Researcher: The target is a polymerase nucleotidyl transferase domain-containing protein from Methylobacteriaceae.

Its sequence is: MTTPASVAELVPATAEYPALKTLLEWIEAVYVLEDVLLFGSRAKGSADPDNDWDILVVLPDNADERLLDPLLGYETQRGSGVYADVLCSLKSEFLSDLTVANSRTRDIAGHAVCVFSR

The starting nanobody, numbered sequentially along the chain, is: QLQLVETGGGLVKPGGSLRLSCVVSGFTVSIFYMAWVRQAPGKELEWVSSINSIVGIIYYEDSVKGRFTISTDNAKNTLYLQMSSLKPEDTAVYYCARARPNGITDPSYFDHWGQGTQVTVSS

Structure prediction before any mutation:
Amino acid sequence: MTTPASVAELVPATAEYPALKTLLEWIEAVYVLEDVLLFGSRAKGSADPDNDWDILVVLPDNADERLLDPLLGYETQRGSGVYADVLCSLKSEFLSDLTVANSRTRDIAGHAVCVFSR
Amino acid sequence: QLQLVETGGGLVKPGGSLRLSCVVSGFTVSIFYMAWVRQAPGKELEWVSSINSIVGIIYYEDSVKGRFTISTDNAKNTLYLQMSSLKPEDTAVYYCARARPNGITDPSYFDHWGQGTQVTVSS
């Protein structure tokens, strides 16, 4: 079984989301990252216009663990033009959690789309 | 748009202190890596210090450790460099900059810069 070069290999690429333009620019400027995934109702195509955006930032395993603090994600989305829940995971943690039945990560991987990849 | 404005430079005797300020508009200081960089006459840019105040990451160049303190006042969206025990070799133009996260100690990775403020340490 081959370890993927990036998490983006496990999910579809998608067209641009214009509403996310500012948020994605800020995420790219704030985080050392490999991939950014969109998940939840917006990724499933079932979203109400008022629904929050669910974002997962995938970090390289050598990232400073302080970047996992959820306060950074909350502060990064403030003022970006959307309301977003910005979550973080190390790549190895994401891949490990995929092997766990009924994990949140496995649910995310089942419907997420890649919105940025390095 | 994005603007970084340094103030607080001046002439000071060896052993003295100065506090530099960088007022930022157009983005929130606390979520980004922010840096101080200096350039002495005829010399290349030298990284001095970097901070991300939300997650508590702070780094200093070896020659300034224990003498300089980087900090932010997030309510004022302002970055500071408190300099003490100043030496003639600290003489430089000091720049405030926003660092990209993959190069927080390398000025070639910094994407937004202030105009600089002159610090002169002289008898």
């Amino acid at each position: 079984m081959t370890t993927p070069a990036s998490v983006a290999e496990l999910v579809p690429a998608t067209a641009e989301y214009p509403a996310l333009k500012t948020l994605l620019e800020w995420i790219e400027a704030v985080y050392v990252l490999e991939d950014v995934l969109l998940f939840g109702s917006r990724a499933k195509g079932s979203a109400d216009p008022d629904n929050d955006w669910d974002i997962l930032v995938v970090l390289p395993d050598n990232a400073d663990e302080r970047l996992l603090d959820p306060l950074l994600g909350y502060e990064t989305q403030r003022g970006s033009g959307v309301y977003a829940d910005v979550l973080c995971s190390l790549k190895s943690e994401f891949l490990s959690d995929l092997t766990v039945a009924n994990s949140r990560t496995r649910d995310i991987a089942g419907h997420a789309v890649c919105v940025f990849s390095r | 748009q994005l603007q970084l404005v340094e103030t607080g430079g001046g002439l000071v005797k060896p052993g003295g202190s100065l506090r530099l300020s960088c007022v930022v508009s157009g983005f929130t200081v606390s979520i980004f890596y922010m840096a101080w960089v200096r350039q002495a006459p005829g010399k290349e840019l030298e990284w001095v210090s970097s901070i991300n105040s939300i997650v508590g990451i702070i780094y200093y160049e070896d020659s300034v450790k224990g003498r300089f303190t980087i900090s932010t006042d997030n309510a004022k969206n302002t970055l500071y460099l408190q300099m003490s025990s100043l030496k003639p070799e600290d003489t430089a133009v000091y720049y405030c900059a926003r660092a990209r996260p993959n190069g927080i100690t390398d000025p070639s990775y910094f994407d937004h810069w202030g105009q600089g403020t002159q610090v002169t340490v002289s008898s």

Modeller: All structures and outcomes here are computed rather than measured, so real binding may differ.

Researcher: What does N102E do in the binder's CDR3?

Modeller: It is predicted to improve binding. N102 only grazes the target's V32, whereas the longer, negatively charged glutamate forms a salt bridge with the target's R118, a likely source of the gain. The binder's Y59 also picks up a hydrogen bond to target D64. This mutant becomes the parent sequence.

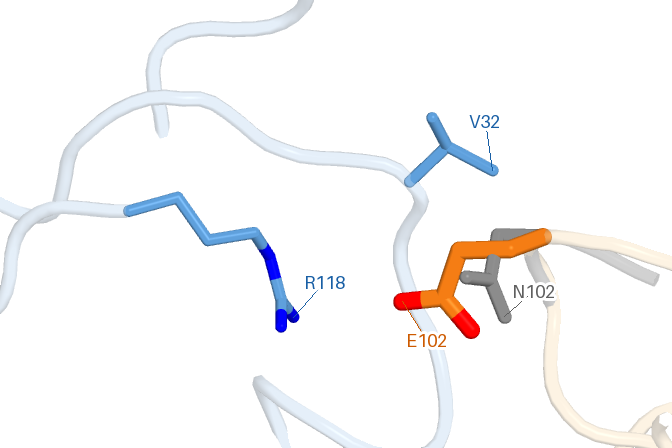
N102E is shown with the old side chain in gray, the new one in orange, and target residues V32 and R118 in blue. Here and below, any dashes link polar atoms that lie close in one sampled model; the text goes by what most predictions agree on, which may be fewer bonds.

Researcher: And I104P, in the same loop?

Modeller: The predicted effect is positive, so the parent sequence now carries N102E/I104P. Neither residue at 104 keeps steady contact with the target, but proline restricts the backbone and may reposition its neighbors. Binder R100 gains a salt bridge with target E28 and a hydrogen bond to its backbone, while binder E102 settles against target V32. Meanwhile, the binder's I57 and Y59 lose their contacts with target D64, and its G56 loses a backbone hydrogen bond to target R66.

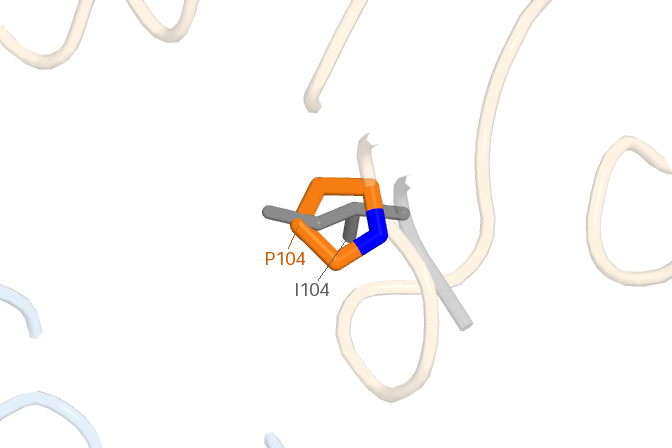
I104P is shown, with no target residue close enough to draw.

Researcher: How does I31T in CDR1 fare?

Modeller: It is expected to reduce affinity sharply. I31 lies against the target's V30, E75 and T76, and threonine retains only E75. A smaller side chain bearing a hydroxyl probably covers this helical surface less well. The parent sequence keeps I31.

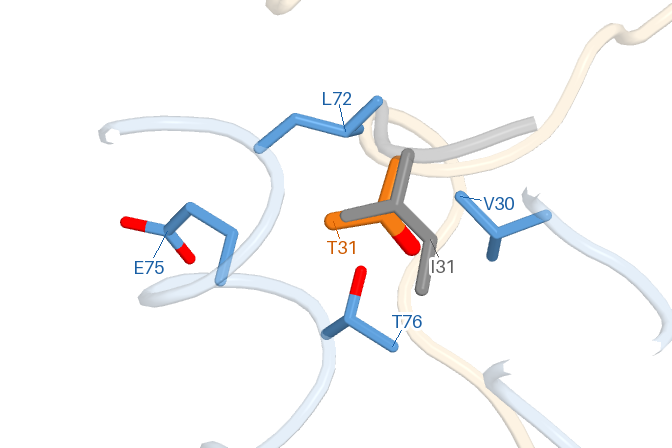
I31T is shown with target residues V30, L72, E75 and T76.

Researcher: What about I54H in CDR2?

Modeller: That swap is computed to be strongly unfavorable. I54 nestles against the target's L71, L72 and E75, but the mutant cannot be placed reliably on the target. I infer that a polar ring suits this leucine-rich patch poorly, though there are no dependable new contacts to inspect.

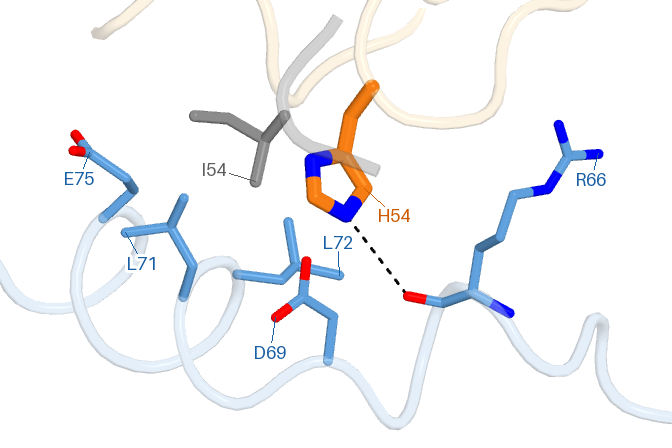
I54H is shown with target residues R66, D69, L71, L72 and E75.

Researcher: And V55I, next door?

Modeller: It is predicted to impair binding, so V55 stays. Both side chains rest on the target's R66 and L72. The extra carbon finds no new partner, and the contacts alone do not explain the decline.

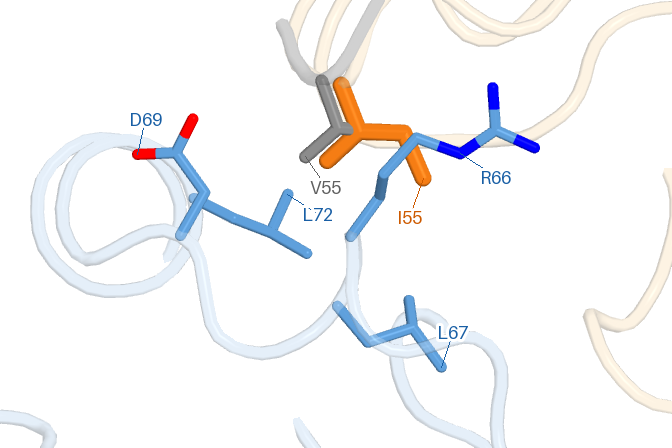
V55I is shown with target residues R66, L67, D69 and L72.

Researcher: What happens with Y33G in CDR1?

Modeller: The predicted effect is strongly negative. Y33 merely brushes the target's L67, yet the glycine mutant has no trustworthy binding arrangement. So light a contact hardly accounts for that. The ring may support the binder's own loops, and glycine would both remove that support and loosen the backbone.

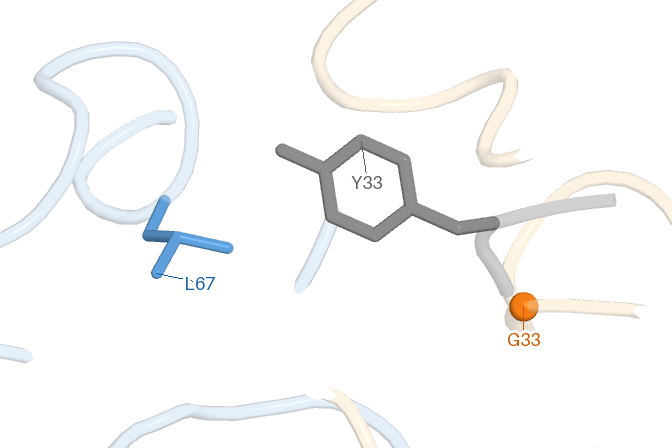
Y33G is shown with target residue L67.

Researcher: How about R100K/S108N, both in CDR3?

Modeller: Together they are expected to reduce affinity, and neither is kept. Lysine preserves the positive charge but loses R100's salt bridge and backbone hydrogen bond with target E28. Binder E102 also comes away from target V32. Position 108 has no lasting target contact with either residue. Arginine's longer reach and broader hydrogen-bonding group may matter, but the two swaps are not separated here.

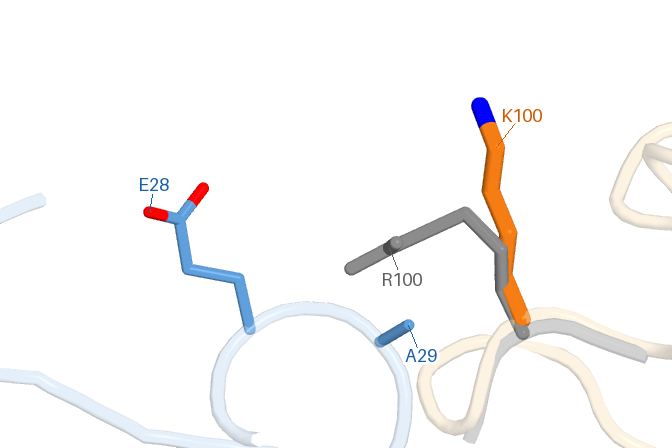
R100K is shown with target residues E28 and A29.

Researcher: Back in CDR2, what does I57Q give?

Modeller: It is predicted to impair binding severely, so I57 remains. Glutamine leans on the target's R66 just as isoleucine does, leaving the size of the drop unexplained. One possibility is that its amide is partly shielded from water without gaining a hydrogen bond in return.

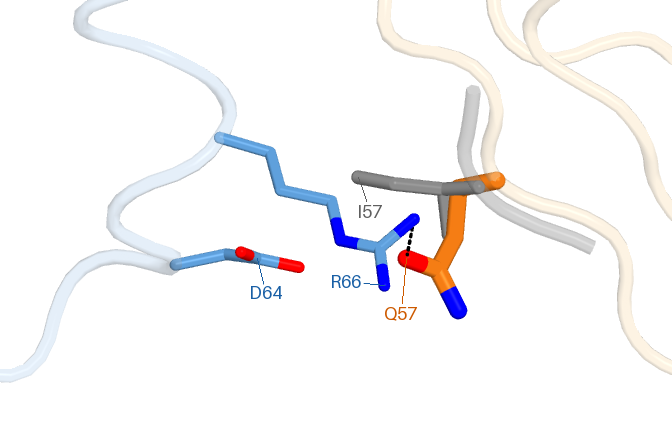
I57Q is shown with target residues D64 and R66.

Researcher: What is the outcome for P101V in CDR3?

Modeller: It is computed to be highly unfavorable. P101 fits against the target's A29, V30, Y31 and V32, where a helix runs into a loop. With valine, the binder's placement becomes uncertain. Since valine is also small and nonpolar, proline's ring shape or backbone constraint seems to be what counts.

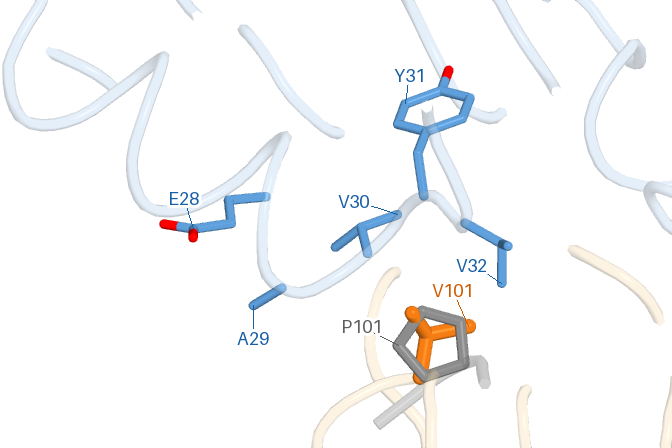
P101V is shown with target residues E28, A29, V30, Y31 and V32.

Researcher: And P101Q at that position?

Modeller: A large loss of affinity is expected. Proline's fit along target A29 to V32 again gives way to an unreliable complex. A polar and a nonpolar replacement behave alike, which supports the inference about geometry, and the parent sequence retains proline.

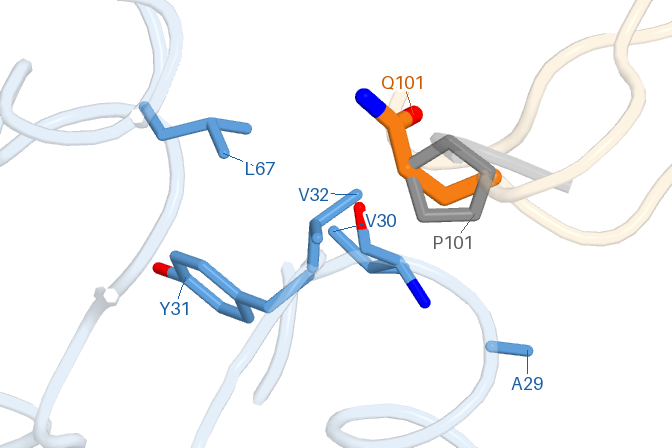
P101Q is shown with target residues A29, V30, Y31, V32 and L67.

Researcher: What does E102Y do, one residue along?

Modeller: Its predicted effect is very negative. In the parent sequence, E102 sits against target V32, while the tyrosine mutant finds no convincing position on the target. Tyrosine is bulky and, like the original asparagine, uncharged. Both rank below glutamate, suggesting that a negative charge suits this spot near target R118.

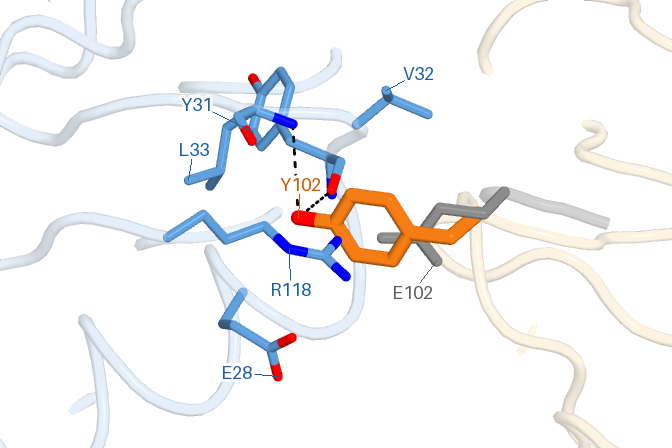
E102Y is shown with target residues E28, Y31, V32, L33 and R118.

Researcher: What about R98N, near the start of CDR3?

Modeller: This mutant is predicted to impair binding greatly. R98 makes only glancing contact with target A29, and with asparagine the arrangement of the complex is unresolved. Direct contact explains little, so arginine may instead help hold CDR3 in shape.

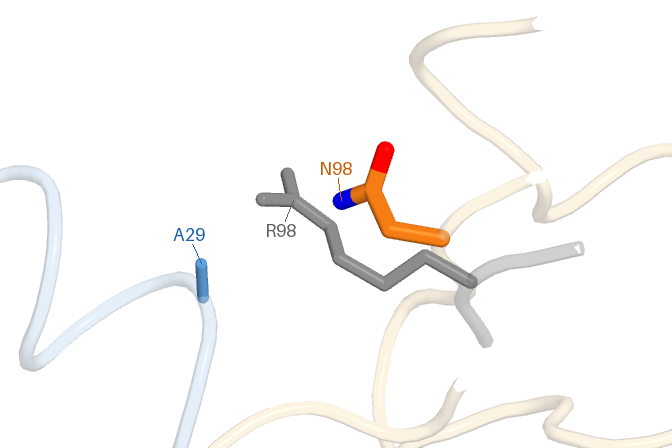
R98N is shown with target residue A29.

Researcher: How does I31P/I57N, spanning CDR1 and CDR2, compare?

Modeller: The predicted effect is about neutral, and the parent sequence stays as it is. P31 keeps isoleucine's contacts with target V30, E75 and T76, consistent with that patch preferring a nonpolar residue. N57 hydrogen-bonds to target R66 where isoleucine rested against it, and binder S30 gains a hydrogen bond to target E75. Each swap could be harmless, or one could offset the other.

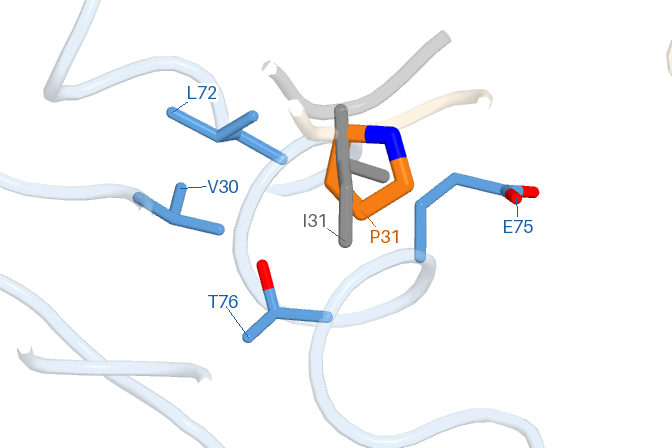
I31P is shown with target residues V30, L72, E75 and T76.

Researcher: And R98N/R100K together in CDR3?

Modeller: The pair is computed to be very unfavorable and is not carried forward. The parent sequence has R98 skimming target A29 and R100 bonded to target E28, but the mutant's contacts cannot be assigned with confidence. R98N alone already has a similar outcome, so lysine's share is unclear.

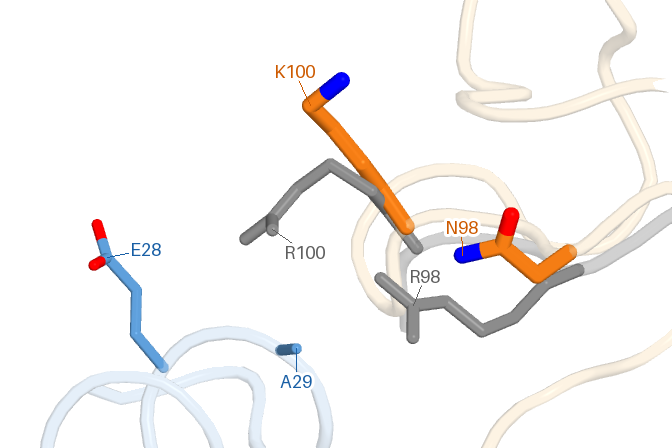
R98N/R100K is shown with target residues E28 and A29.

Researcher: What comes of F32Y/N52S, in CDR1 and CDR2?

Modeller: It is expected to enhance affinity, and both swaps enter the parent sequence. F32 contacts the target's A29 and V30, while Y32, with its added hydroxyl, keeps only A29. N52 just reaches target L67, and the smaller serine has no stable target partner. The binder also shifts: its I31 leaves target V30, E75 and T76 for W26, and its I54 gains target V30 and T76. This rearranged nonpolar contact may explain the benefit, which cannot be credited to either swap alone.

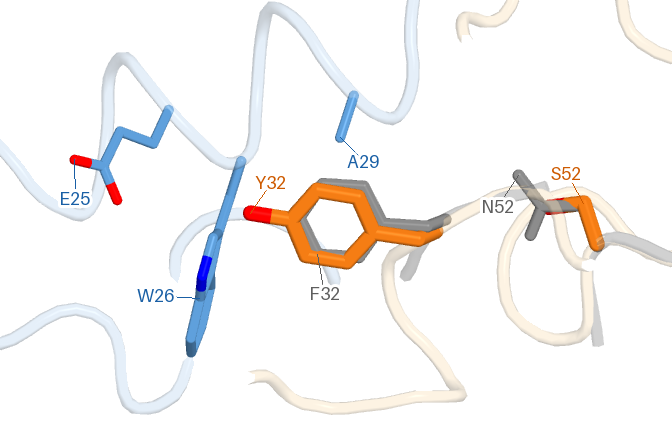
F32Y/N52S is shown with the old binder laid onto the new pose, alongside target residues E25, W26 and A29.

Researcher: Which design ranks highest overall?

Modeller: The one carrying F32Y/N52S/N102E/I104P, which is predicted to bind far better than the start and has a confidently modelled interface.

Its sequence is: QLQLVETGGGLVKPGGSLRLSCVVSGFTVSIYYMAWVRQAPGKELEWVSSISSIVGIIYYEDSVKGRFTISTDNAKNTLYLQMSSLKPEDTAVYYCARARPEGPTDPSYFDHWGQGTQVTVSS

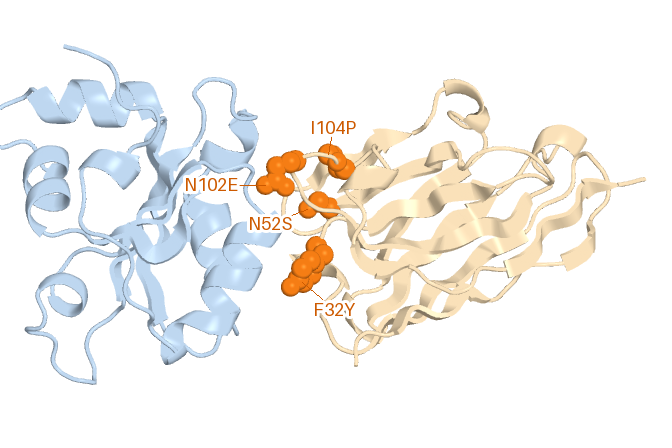
The whole final complex is shown with the target in pale blue, the binder in pale orange, and side chains that differ from the start as orange spheres.

Researcher: So what does this target want from a binder?

Modeller: The predictions favor compact nonpolar side chains against its helices, together with a well-placed negative charge. In the final design, binder I54 covers target V30, L72, E75 and T76, binder V55 meets target R66, L67 and L72, and binder I57 lies along target R66. In CDR1, I31 and Y32 rest on the target's W26 and A29, respectively, with Y32 supported only in combination with S52.

In CDR3, they favor proline at 101 against target A29 and Y31, glutamate at 102 to pair with target R118, and proline at 104, probably for loop shape. They also favor keeping the binder's Y33 and R98 despite their slight contacts. The case for binder R100 is less certain, since it changes only in paired swaps and is not among the final design's main contacts.

The predictions argue against the single polar swaps I31T, I54H and I57Q, enlarging V55 to isoleucine, replacing P101 with valine or glutamine, and putting tyrosine at 102. A polar residue may be tolerated where it finds a hydrogen bond, as N57 does in the I31P/I57N mutant, but that pair brings no predicted gain.